Q: The target is an excisionase-family DNA-binding domain protein from Paenibacillaceae.

Target sequence: MINTNQGQIIKRNMLTFTEAWEDVFEKSISKDKLYAEVRSGRIPHTKIGSKIIFRRDTLEAWFQQQENVNHRVE

Starting nanobody, numbered sequentially: QVQLVESGGGLVQAEGSLRLSCLVSGDTSNYRSMGWYRQAPGKQREFVARIYRDGSTFYADSVRGRFTISKDNSKKTLYLQMGSLQPEDTAVYYCRLGPRSRYWGQGTQVTVSS

Computed backbone of the complex, before any changes:
């Protein structure tokens, strides 16, 4: 392998709202829309106090589940 | 505008190793990461590993410690080094930009014999 970064850094599994929006959703929807989807219960998450927390592994699995229908028409 | 071409699949014995490559062409500036996924016969496609622009990584639990994702930016190539392969790793492997990108490669078959 030719990736020479000093030591491979493993991304954290626990994500803040903004980290998920940037790293997982890649800003493909607005923060307001992501918030609305979380409030409606449509996106798997948890809360610590008032903070919305996601798990990276859970979101990766959730996307694959949603996409496996190949032809999602809404 | 973006193309992804996987290669390096094949038949390998259990406990063996294999390295997959994914050549990326086109404009990837809107994506913060690239990843590998796999789909075994009769199963849903699942996440395998992801590497971010800064070189950090994230792996599915089922492959942690056995697989290593890496990239070579000068060659625009994403790699997946697979070790300690088991028959359960048999699948078509796909590379993908970000976790939500619609850009997929055509896949490369990995078959691990028992």
């Amino acid at each position: 392998m030719i990736n020479t970064n000093q030591g491979q850094i493993i991304k954290r599994n626990m994500l803040t709202f903004t980290e998920a929006w940037e790293d997982v959703f890649e800003k493909s929807i607005s923060k307001d829309k992501l918030y609305a989807e979380v409030r409606s219960g449509r996106i798997p998450h948890t809360k610590i106090g008032s903070k919305i927390i996601f798990r990276r592994d859970t979101l990766e699995a959730w996307f694959q589940q949603q996409e496996n229908v190949n032809h999602r028409v809404e | 505008q973006v193309q992804l071409v996987e290669s390096g699949g094949g038949l390998v014995q259990a406990e063996g190793s294999l390295r997959l490559s994914c050549l990326v062409s086109g404009d990837t500036s809107n994506y913060r990461s690239m990843g590998w996924y796999r789909q075994a016969p009769g199963k849903q496609r699942e996440f395998v590993a992801r590497i971010y622009r800064d070189g950090s990584t994230f792996y599915a639990d089922s492959v942690r410690g056995r697989f290593t994702i890496s990239k070579d930016n000068s060659k625009k190539t994403l790699y997946l080094q697979m070790g300690s392969l088991q028959p359960e790793d048999t699948a078509v492997y796909y590379c993908r930009l970000g976790p939500r990108s619609r850009y997929w490669g055509q896949g490369t078959q990995v078959t691990v014999s028992s």

A: All structures and binding effects discussed here are inferred by computation, and none is measured.

Q: What does Pro99→Ile do in the binder's CDR3?

A: It is predicted to stabilize the complex, and this design becomes the parent sequence. Like proline, isoleucine rests against the target's Val24, Glu26 and Phe63, but it adds a backbone hydrogen bond to Glu26, perhaps because it frees a backbone that proline constrains. The gain comes despite losses elsewhere: binder Arg32 and Tyr37 give up hydrogen bonds to target Glu26 and Glu60, respectively, and binder Arg100 leaves target Phe25.

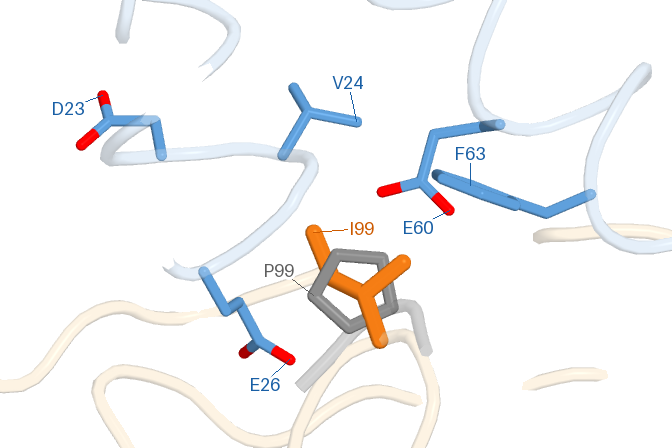
Pro99→Ile, with the old side chain in gray, the new one in orange, and target residues including Val24, Glu26 and Phe63 in blue. Throughout, dashed lines are the polar contacts of just the one model drawn; only those that persist from model to model count as bonds in the text.

Q: What about Tyr52→Asp in CDR2?

A: Predicted affinity decreases sharply. The tyrosine lies against the target's Lys11 and Asp23 and hydrogen-bonds to its Arg56, whereas the aspartate design has no reliable binding geometry. Aspartate probably falls short of those partners and brings a negative charge toward Asp23.

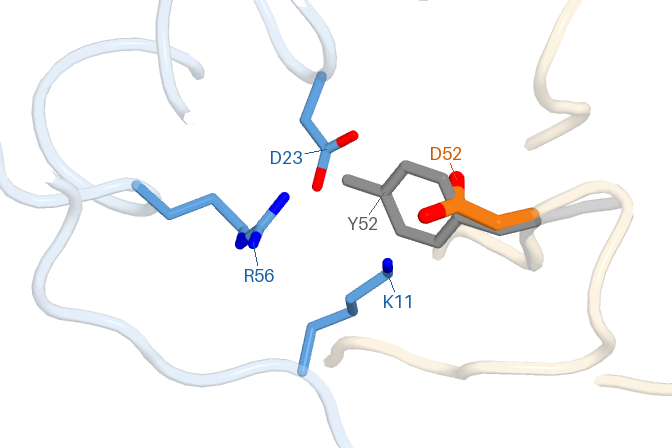
Tyr52→Asp laid onto the earlier design's pose, with target Lys11, Asp23 and Arg56.

Q: How does Ser33→Gly fare in CDR1?

A: This change is predicted to be harmful. Serine only grazes the target's Glu26, yet with glycine the complex cannot be modelled confidently. So faint a contact does not explain the loss, though serine may help hold the binder's local shape.

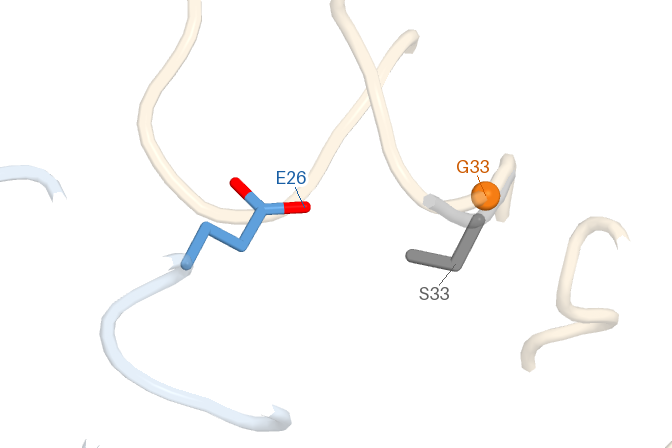
Ser33→Gly beside target Glu26.

Q: And Gly98→Glu in CDR3?

A: It is predicted to destabilize the complex severely. Glycine just brushes the target's Glu26, and no dependable arrangement emerges with glutamate. A new negative charge may be repelled by Glu26, or the loop may need glycine's small size and flexibility.

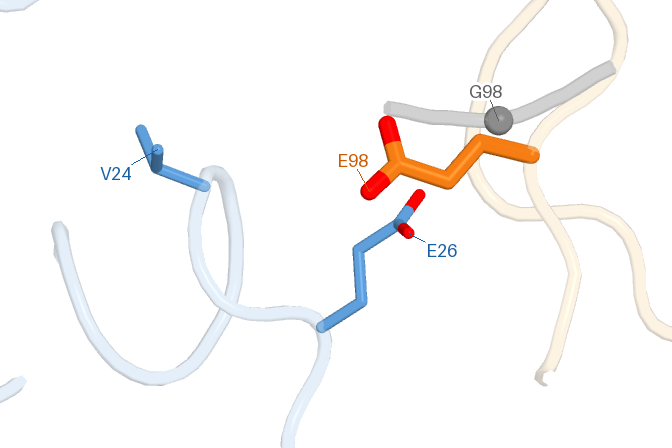
Gly98→Glu placed on the earlier design's pose, near target Val24 and Glu26.

Q: What follows from Phe58→Trp in CDR2?

A: The change is predicted to be harmless but no real help, so the parent sequence keeps phenylalanine. Tryptophan preserves the contacts with the target's Lys11, Asn13, Arg56 and Asp57 and extends to Ile10, while binder Thr68 gains a hydrogen bond to target Gln6. Either aromatic ring seems to cover this surface adequately.

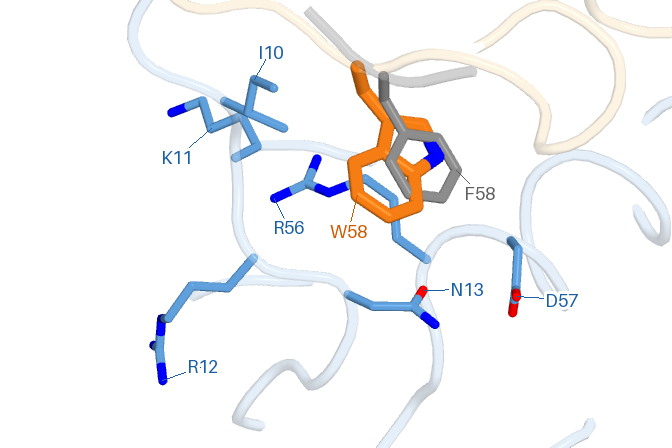
Phe58→Trp among target residues including Ile10, Lys11, Asn13, Arg56 and Asp57.

Q: What happens with Ser56→Trp, also in CDR2?

A: Predicted affinity decreases. Serine sits against the target's Ile9 and Lys11, but tryptophan meets the target's Arg56 and Asp57 instead, and the binder shifts. Binder Arg32 gains contacts with target Asp23 and Glu26, while the framework's Tyr37, Gln44 and Phe47 lose their hold on target Gln64, Asn68 and Glu60, respectively. The ring appears too large for serine's place.

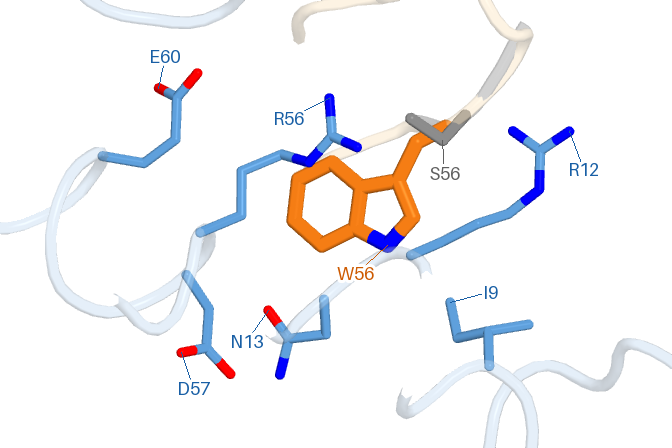
Ser56→Trp with the old binder laid onto the new pose, showing target residues including Ile9, Arg56 and Asp57.

Q: What is the effect of Ser33→Tyr in CDR1?

A: It is predicted to be very harmful. Serine's glancing contact with the target's Glu26 gives way to a design with no trustworthy placement. Since glycine also does poorly, this position may need a small side chain for structural reasons that the contacts do not reveal.

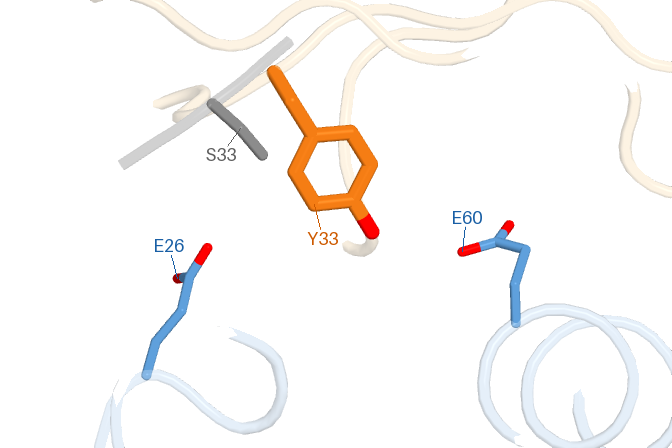
Ser33→Tyr with target Glu26 and Glu60.

Q: How about Ser56→Leu in CDR2?

A: Leucine is predicted to destabilize the complex strongly. Where serine fits against the target's Ile9 and Lys11, this design finds no convincing fit. A hydrophobic group might seem a good partner for Ile9, but, as with tryptophan, there may be too little room.

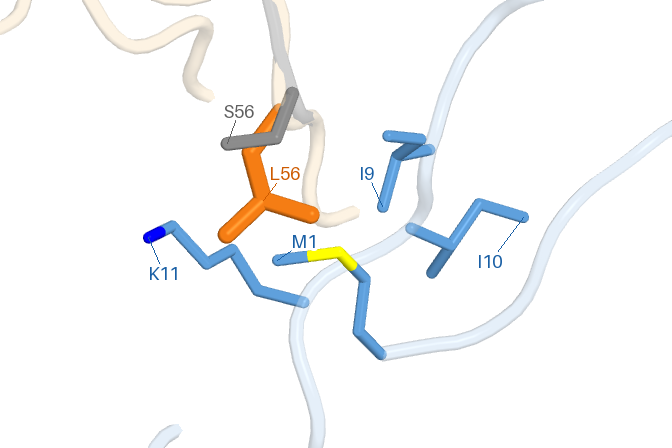
Ser56→Leu overlaid on the earlier design's pose, with target Met1, Ile9, Ile10 and Lys11.

Q: What does Tyr52→Arg do in CDR2?

A: Predicted affinity decreases steeply, and the binder's placement becomes uncertain. Arginine could in principle pair with the target's Asp23, but tyrosine's other partners, Lys11 and Arg56, are positively charged. With both charges faring badly, the site seems to prefer tyrosine's neutral, polar-tipped ring.

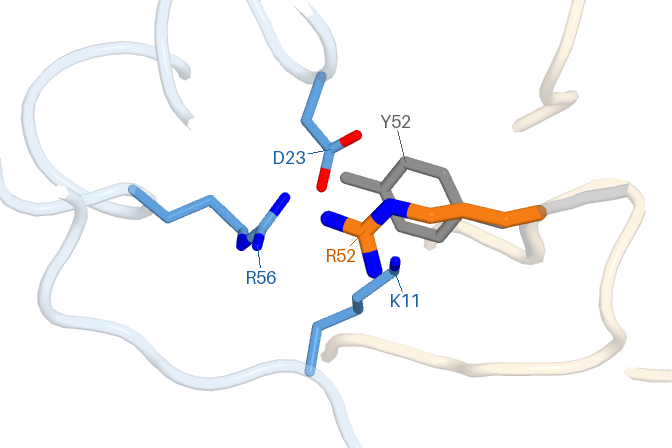
Tyr52→Arg set on the earlier design's pose, beside target Lys11, Asp23 and Arg56.

Q: And Phe58→Asn in the same loop?

A: This is predicted to be highly harmful. Phenylalanine spans the target's Lys11, Asn13, Arg56 and Asp57, while asparagine yields no credible model of the complex. Given that tryptophan is tolerated, a broad ring is probably what counts. Even polar target residues have carbon segments for a ring to lie on.

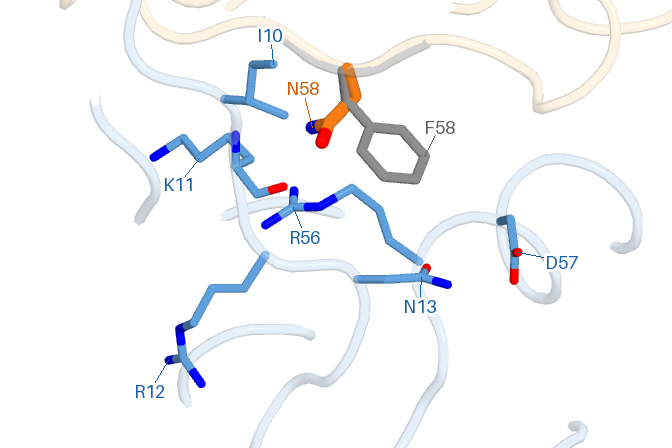
Phe58→Asn laid onto the earlier design's pose, with target residues including Lys11, Asn13, Arg56 and Asp57.

Q: What comes of Arg100→Thr in CDR3?

A: Predicted affinity increases greatly, and this design is the new parent sequence, carrying Ile99 and Thr100. In the previous parent, arginine only leans on the target's Phe63. Threonine keeps that contact, adds Phe25, and hydrogen-bonds to Glu26 through both backbone and side chain. Its compact mix of methyl and hydroxyl groups plausibly suits a spot where aromatic helix residues meet an acidic loop residue.

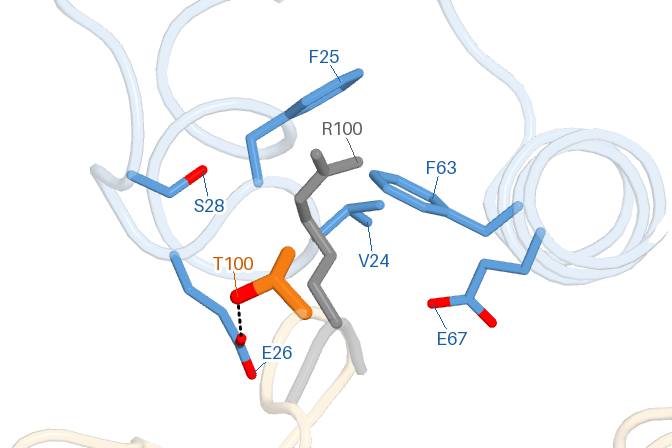
Arg100→Thr with target residues including Phe25, Glu26 and Phe63.

Q: How does Arg32→Asn in CDR1 compare with that parent?

A: Predicted affinity is essentially unchanged, and arginine stays. It touches the target's Glu22 and forms a salt bridge with Asp23, whereas asparagine makes no lasting contact with the target. The salt bridge seems to contribute little overall, perhaps because water competes for the charges.

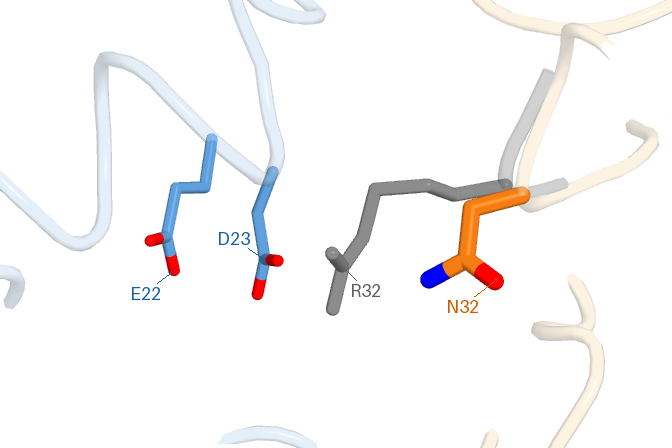
Arg32→Asn near target Glu22 and Asp23.

Q: What about Tyr52→Phe in CDR2?

A: The change is predicted to destabilize the complex greatly, leaving no well-defined binding mode. Phenylalanine keeps the ring that meets the target's Lys11 and Asp23 but lacks the hydroxyl. That points to tyrosine's hydrogen bond with target Arg56 as an important part of its role.

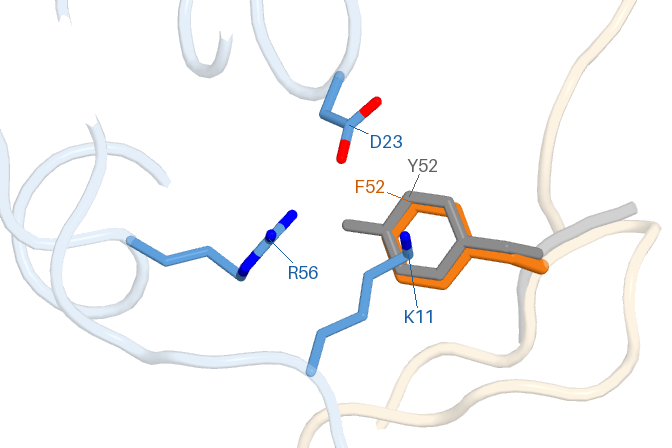
Tyr52→Phe with target Lys11, Asp23 and Arg56.

Q: What is the result of Ile99→Tyr in CDR3?

A: A large decrease in affinity is predicted. Tyrosine retains isoleucine's contacts with the target's Val24 and Phe63 and the backbone hydrogen bond to Glu26. It no longer packs against Glu26, but reaches Glu60 and hydrogen-bonds to it, and binder Arg32 gains a bond to the backbone of target Glu22. However, binder Thr100 loses its contact with Phe25 and its hydrogen bonds to Glu26. The larger ring apparently gains its contacts at the expense of a more valuable neighbor.

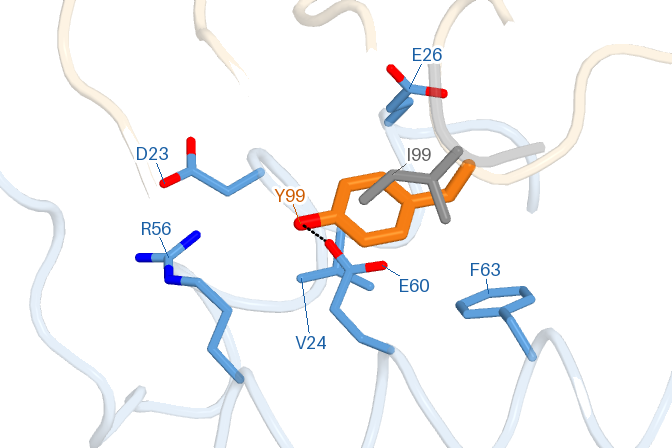
Ile99→Tyr among target residues including Val24, Glu26, Glu60 and Phe63.

Q: And Tyr52→Ser in CDR2?

A: Serine is predicted to be very harmful, and the complex cannot be modelled with confidence. It has a hydroxyl but is probably too short to reach the target's Arg56 or cover Lys11 and Asp23. Together with aspartate, arginine and phenylalanine, it suggests that the site needs the ring and hydroxyl together.

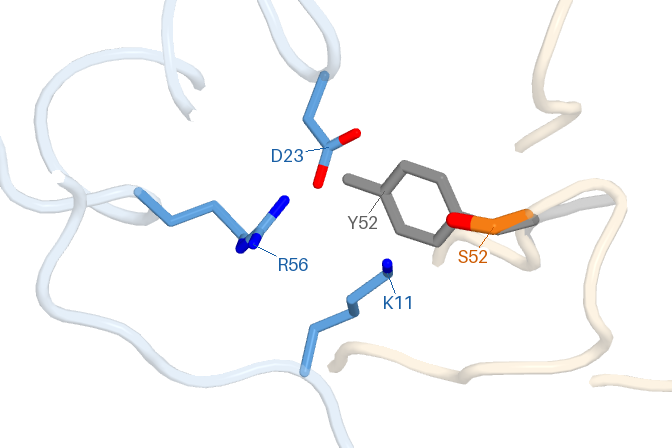
Tyr52→Ser overlaid on the earlier design's pose, with target Lys11, Asp23 and Arg56.

Q: How does Ser56→Ile fare in CDR2?

A: Predicted affinity decreases substantially. Serine's fit against the target's Ile9 and Lys11 is replaced by no dependable arrangement. Tryptophan, leucine and isoleucine are all larger and more hydrophobic than serine, so the site may need small size, polarity or both. Why tryptophan costs the least is unclear.

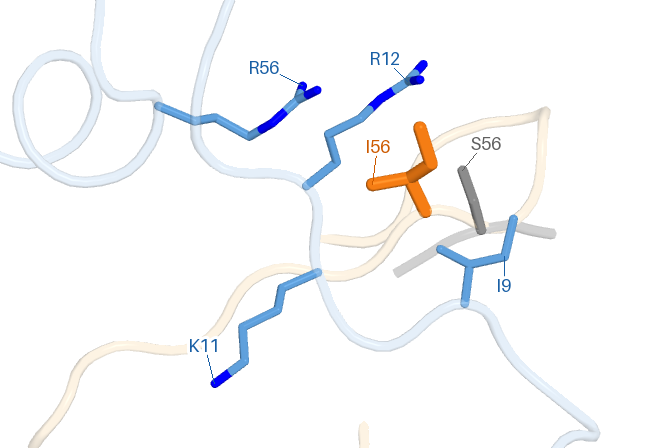
Ser56→Ile beside target Ile9, Lys11, Arg12 and Arg56.

Q: What does Thr57→Val do in CDR2?

A: It is predicted to be helpful, and the change is kept. Valine preserves threonine's contact with the target's Gln8 and its backbone-to-backbone hydrogen bonds with Ile9 and Lys11, and now also touches Ile10. Swapping a hydroxyl for a methyl keeps the branched shape while likely giving Ile10 a better hydrophobic partner.

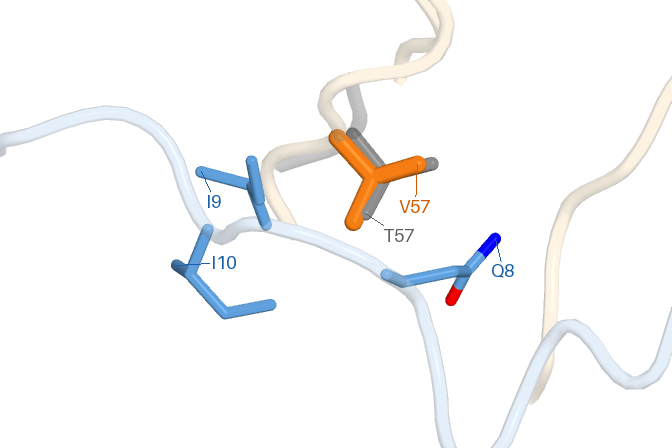
Thr57→Val with target Gln8, Ile9 and Ile10.

Q: Which design is best overall?

A: It is the one combining Pro99→Ile, Arg100→Thr and Thr57→Val. Its predicted affinity increases greatly over the starting nanobody, and its interface is modelled with confidence.

Its sequence is: QVQLVESGGGLVQAEGSLRLSCLVSGDTSNYRSMGWYRQAPGKQREFVARIYRDGSVFYADSVRGRFTISKDNSKKTLYLQMGSLQPEDTAVYYCRLGITSRYWGQGTQVTVSS

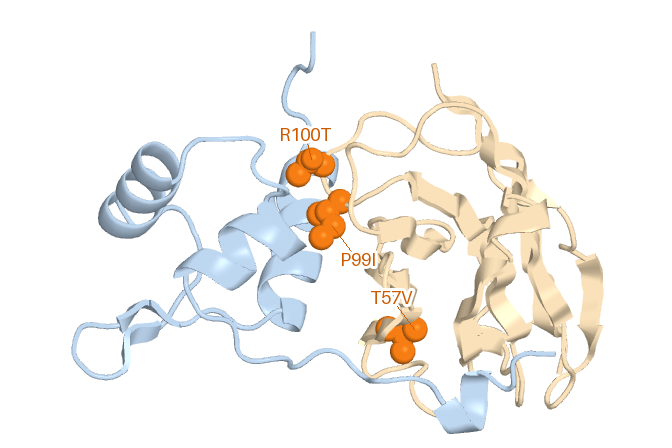
The whole final complex, with the target in pale blue, the binder in pale orange, and the side chains that differ from the start as orange spheres.

Q: What does this target want from a binder?

A: The predictions favor a CDR2 that pairs backbone to backbone with the target's loop from Gln8 to Lys11. On the binder, that goes with a small serine at 56, a valine at 57 against target Ile10, and a broad aromatic ring at 58. Position 52 calls for tyrosine, whose hydroxyl reaches target Arg56.

In CDR3, they favor compact, branched side chains: Ile99 against the target's Val24 and Phe63, and Thr100 against Phe25 and Phe63, both hydrogen-bonding to Glu26. The binder's Arg50 and Arg96 form modelled salt bridges with target Glu60 and Glu67, and its framework rests along the same helix, though no change tests these contacts directly. The salt bridge from binder Arg32 appears dispensable.

The predictions argue against replacing the binder's Tyr52, putting bulky hydrophobic groups at 56, or shrinking 58 to a small polar residue. They also disfavor glutamate at 98, glycine or tyrosine at 33, and a ring at 99 that disturbs Thr100.